Interviewer: The starting design is a 70-residue minibinder against a CoA-binding domain-containing protein from Synergistales.

Target: MEWERIIKEYVCSPCKVAVLGATVETGKPVSGVLSYLKSREFVIYPVNPKYIGLKIFDLDFYSSIKGIPEAIDILLVFIGPKNQGFLLDELKQIAYKPIIWFQPGAQNPQLEEKLKELGYDVVSGECIMAVHSTNCR

Starting design: GVEELRDFLREKGFSQETIDLMVDYFEQPVMAGLTVELFIIIVEMLPETQDEEEIYEYFKQKKEEAERLQ

How does it sit?

Designer: All structures and outcomes here are computed, with no binding measured. The binder's third helix lays L38, I41, I42, M45 and L46 across a largely nonpolar target surface that includes P29, F78, P104 and M129. Its fourth helix adds Y58 and K62 beside target G125 and E126.

Interviewer: Binder V30 and G33 graze target T134 and S133, and K62 forms a salt bridge with E126. With V30->A/G33->N/K62->Q, do we lose predicted affinity?

Designer: Yes, it falls, and no reliable pose emerges. Losing the salt bridge may contribute, but the mutations aren't separated.

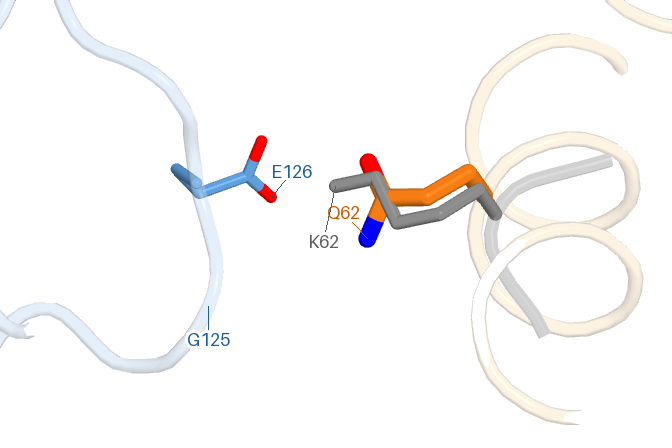
K62->Q near target G125 and E126, with the old side chain gray, the new one orange and target residues blue. These views use one predicted model apiece and draw its polar contacts as dashes; some don't hold up in repeat predictions, and the text doesn't count them.

Interviewer: Binder M45 nestles against target P29, V33, F78 and C127. Would M45->I leave binding unaffected?

Designer: No, predicted binding drops, and the placement becomes uncertain. Shorter, branched isoleucine probably can't reach where flexible methionine does.

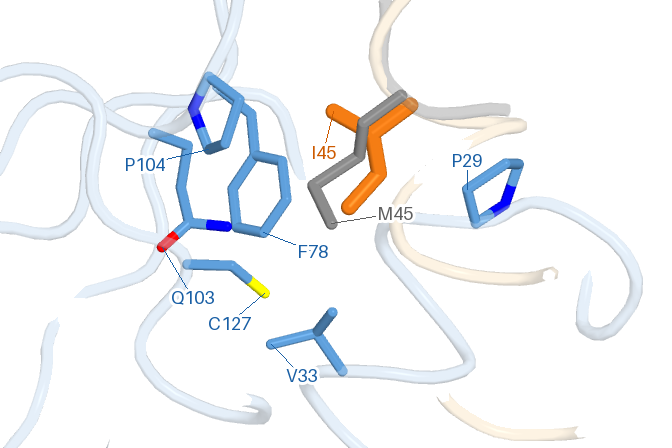
M45->I among target P29, V33, F78 and C127.

Interviewer: Rate M31->G, at a binder loop residue that brushes target T134.

Designer: Most likely harmful, with no convincing complex predicted. So light a contact explains little, though glycine may loosen the loop.

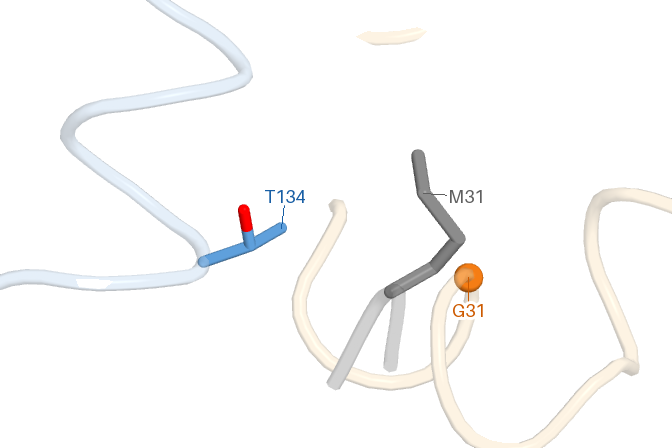
M31->G beside target T134.

Interviewer: F26, in the binder's second helix, makes no consistent target contact. Is binding better or worse after F26->L?

Designer: Neither, it is predicted to be similar. Leucine also stays off the target, although binder M31 now rests against target T134. We keep the starting design.

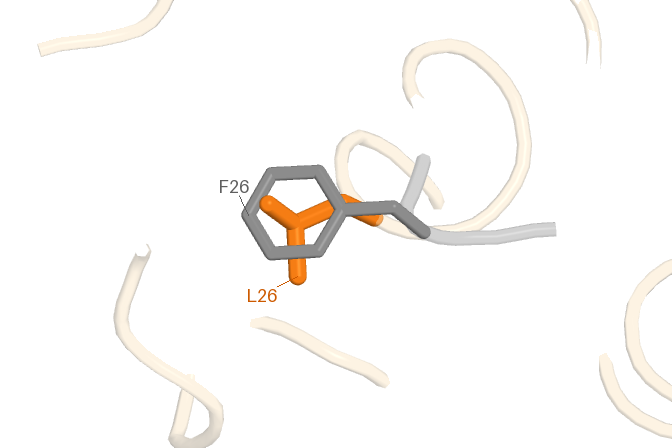
F26->L, with no target residue near enough to draw.

Interviewer: Binder L34 touches target A130, M45 sits by P29 and F78, and Y58 meets P104 and hydrogen-bonds to G125's backbone. Does L34->F/M45->E/Y58->W make a better or worse binder?

Designer: A worse one in the prediction, without a dependable pose. Burying glutamate's charge could be costly, as could crowding by the larger rings.

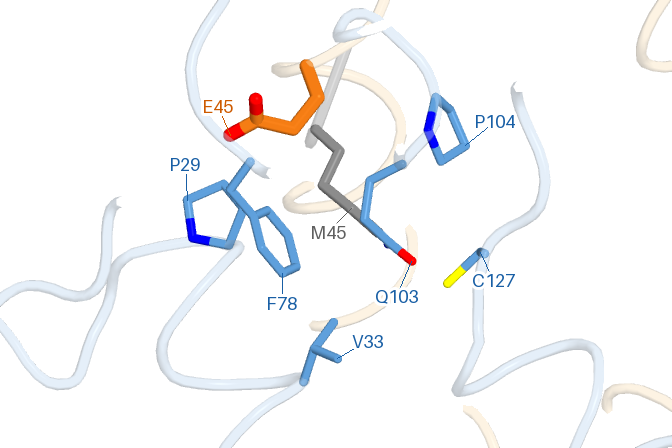
M45->E among target P29, V33, F78 and C127.

Interviewer: Binder L38 lies against target Y36 and M129, E44 against P29, and Y58 against P104 and G125. Does L38->E/E44->L/Y58->F compromise binding?

Designer: Yes, it is predicted to, and the pose is unresolved. Charge beside target M129 or the loss of tyrosine's hydrogen-bonding hydroxyl might be responsible.

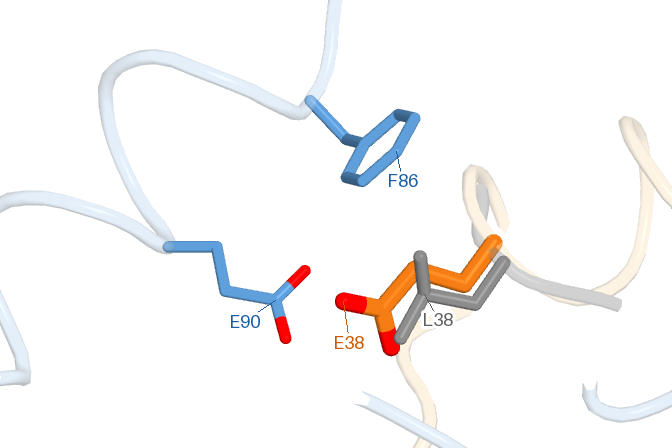
L38->E near target F86 and E90, with the old binder overlaid on the new pose.

Interviewer: Binder V30 skims target T134, M45 contacts the P29 and F78 patch, and Y58 bonds to G125. Does V30->I/M45->E/Y58->R cost predicted affinity?

Designer: Yes, it falls, leaving no trustworthy placement. Two packing residues become charged, which plausibly suits this surface poorly, but neither change is isolated.

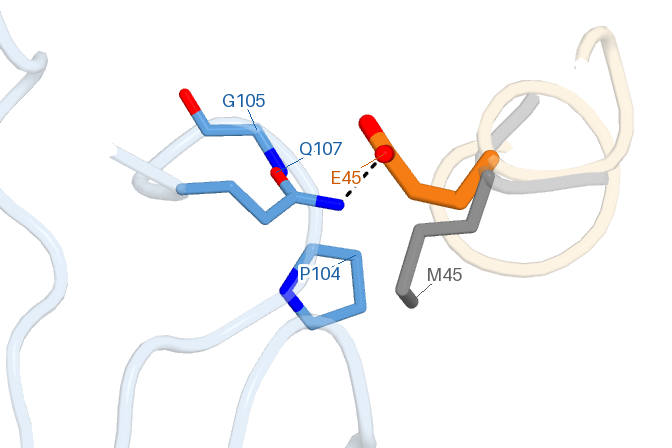
M45->E near target P104, G105 and Q107, with the old binder overlaid on the new pose.

Interviewer: Binder I41 touches target P29 and M129, I42 touches C127, and L46 touches P104. Is it true that I41->W/I42->V/L46->Y leaves binding unaffected?

Designer: No, modelled binding drops, and the new contacts are uncertain. Two bulky aromatics may keep the helix from seating.

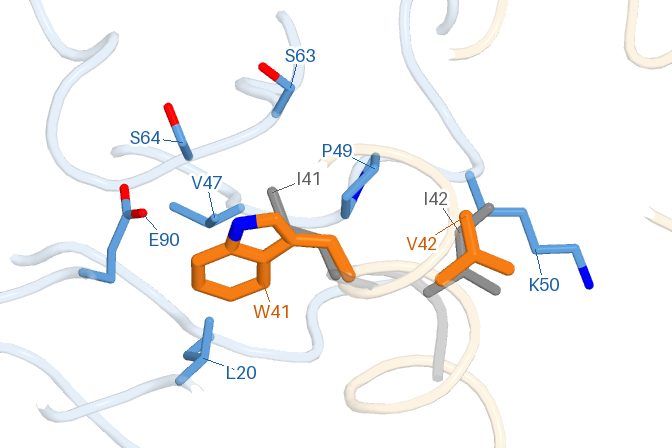
I41->W/I42->V near target V47, P49 and K50, with the old binder superimposed on the new pose.

Interviewer: Rate L38->Q, replacing the binder leucine against target Y36 and M129.

Designer: Strongly beneficial in the prediction, making this the best design so far. Glutamine gives up Y36, keeps M129 and hydrogen-bonds to target S133. The site seems to suit a side chain whose carbons can pack while its neutral amide pairs with serine.

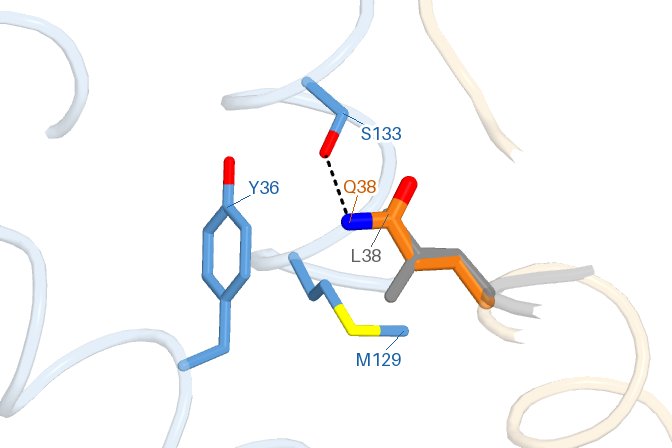
L38->Q with target Y36, M129 and S133.

Interviewer: With Q38 carried forward, binder F26 still lacks a lasting target contact. Is binding better or worse after F26->L here?

Designer: Neither, the prediction is comparable. Leucine finds no partner either, which may be why, and the variant is set aside.

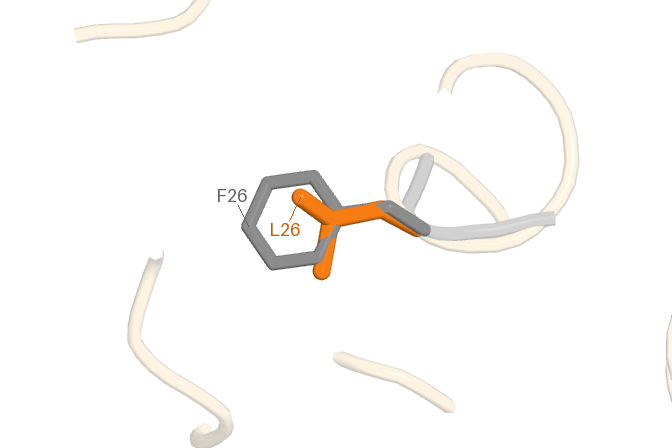
F26->L, with no target residue within drawing range.

Interviewer: In the best design so far, binder F26, E27 and P47 all lack steady contacts, P47 having lost its initial one with target G105. Does F26->L/E27->Q/P47->L make a better or worse binder?

Designer: A far better one, as predicted, and all three mutations are carried forward. None engages the target consistently, but binder M45 gains target Q103, and binder E48 gains P29. Replacing proline, which has no backbone hydrogen to donate, may let the third helix settle differently, though no variant tests that alone.

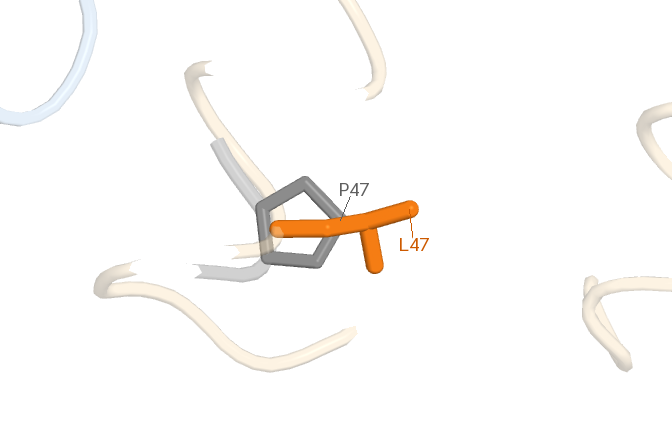
P47->L, with no target residue close enough to show.

Interviewer: Binder I41 rests on target P29 and M129, E44 grazes P29, and L46 meets P104. Does I41->V/E44->F/L46->Q compromise binding relative to this new best design?

Designer: Yes, predicted binding is far worse, with no credible pose. Shrinking position 41 and making 46 polar could weaken the nonpolar face, and the phenylalanine may also interfere.

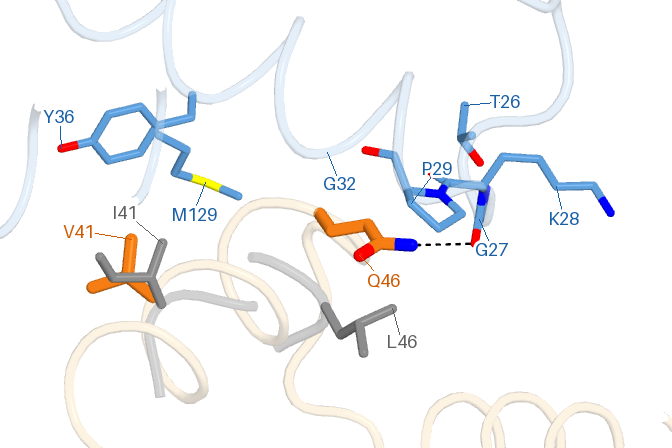
L46->Q/I41->V near target P29, Y36 and M129, with the old binder overlaid on the new pose.

Interviewer: Binder loop residue A32 only just reaches target S133 and T134. If we make A32->L, do we lose predicted affinity?

Designer: No, it holds. Leucine brushes the same residues just as lightly, so its bulk apparently adds little. Alanine stays.

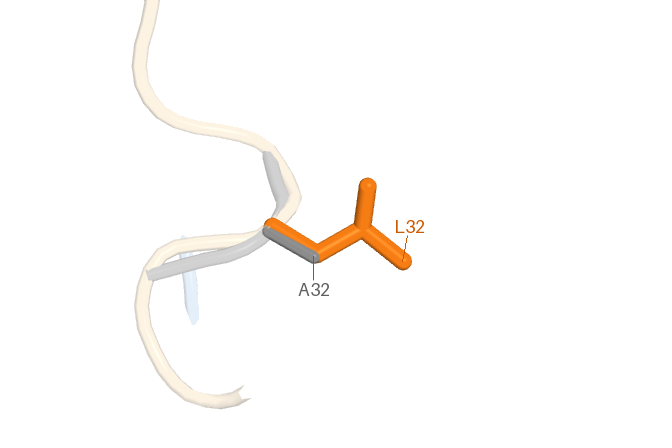
A32->L, with no target residue near enough to include.

Interviewer: Binder T49 touches target G105 and hydrogen-bonds to its backbone. Would T49->L leave binding unaffected?

Designer: Yes, essentially, in the prediction. Leucine loses the bond but lies against target G80, G105 and A106, while binder E44 and Q50 settle onto target P29 and G105, respectively. Added packing may offset the missing bond. We keep threonine.

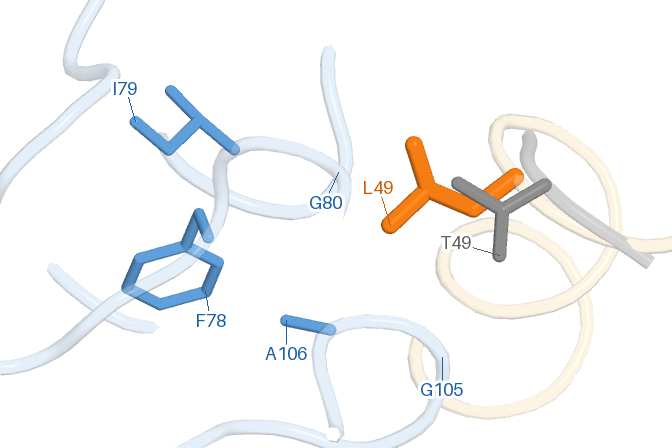
T49->L beside target G80, G105 and A106.

Interviewer: Binder G33 skims target S133, I42 contacts C127, and M45 meets P29, F78, Q103 and P104. Rate G33->S/I42->E/M45->A.

Designer: Very harmful, as modelled, and the binder has no well-defined position. Alanine probably leaves a cavity while glutamate brings charge into a nonpolar contact, though each mutation's share is unknown.

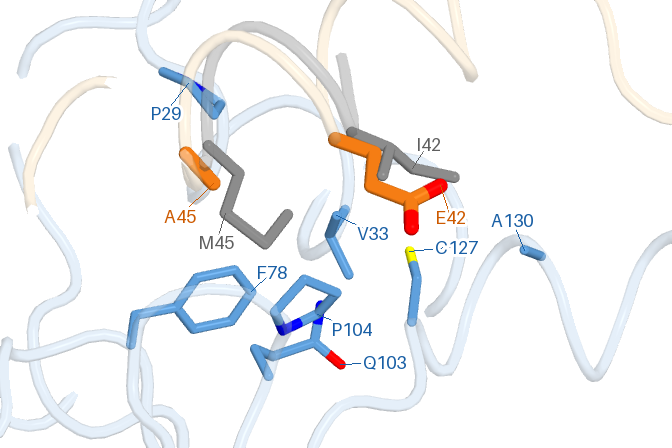
M45->A/I42->E among target P29, F78, P104 and C127.

Interviewer: Back at binder A32, on the fringe of target S133 and T134, is binding better or worse after A32->E?

Designer: Neither, it is expected to be similar, so alanine remains. Glutamate makes the same glancing contacts, suggesting the position is exposed enough to tolerate charge.

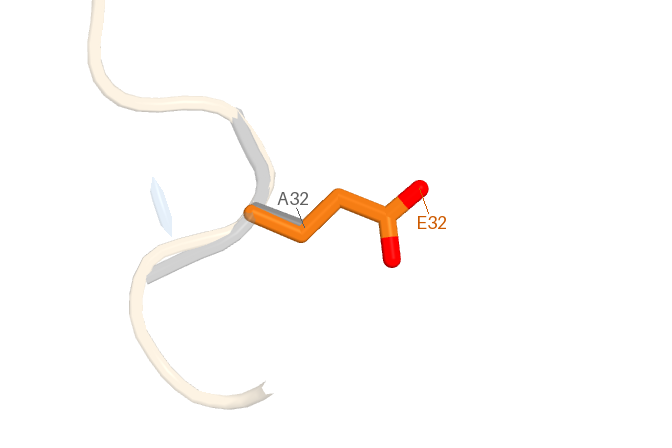
A32->E, with no target residue close enough to appear.

Interviewer: Binder I41 sits against target P29 and M129. Does I41->L make a better or worse binder?

Designer: Neither, predicted binding stays comparable. Leucine keeps both partners and adds target G32, but binder M45 loses target Q103 and binder E48 loses P29. It looks like an even trade, and isoleucine is retained.

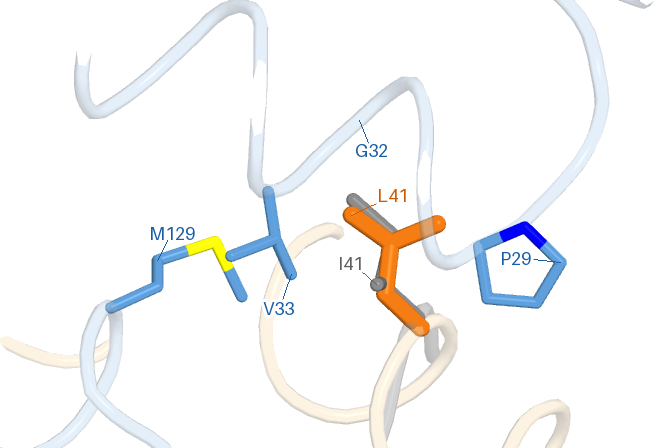
I41->L with target P29, G32, V33 and M129.

Interviewer: Which design is best overall?

Designer: The one carrying F26->L/E27->Q/L38->Q/P47->L. It is predicted to bind far better than the start, with a confidently modelled interface.

Final design: GVEELRDFLREKGFSQETIDLMVDYLQQPVMAGLTVEQFIIIVEMLLETQDEEEIYEYFKQKKEEAERLQ

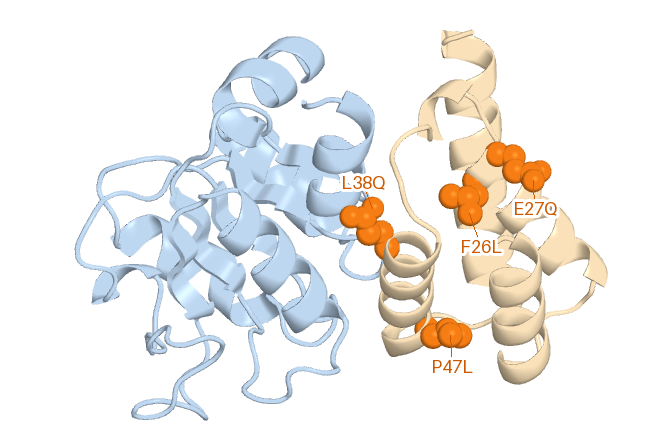
The final complex, with the target pale blue, the binder pale orange and side chains that differ from the start as orange spheres.

Interviewer: What does this target want from a binder?

Designer: The predictions favor a nonpolar helical face with polar contacts around it. Binder position 45 wants a long, flexible methionine against target P29, F78, Q103 and P104. Medium-sized aliphatic residues surround it: isoleucine or leucine at 41 against target P29 and M129, I42 against C127, L46 against P104, and the loop's L34 against A130.

The clearest single gain is glutamine at binder 38, hydrogen-bonding to target S133. Binder Y58 and T49 bond to the backbones of target G125 and G105, though leucine does about as well at 49, and binder K62 pairs with target E126. The predictions also favor binder L26, Q27 and L47 as a group, probably indirectly, while position 32 accepts bulk or charge.

They disfavor isoleucine at binder 45 and glycine at 31. Charges at 38, 42, 45 or 58 and large aromatics on the packing face also look worth avoiding, although those appear only alongside other mutations.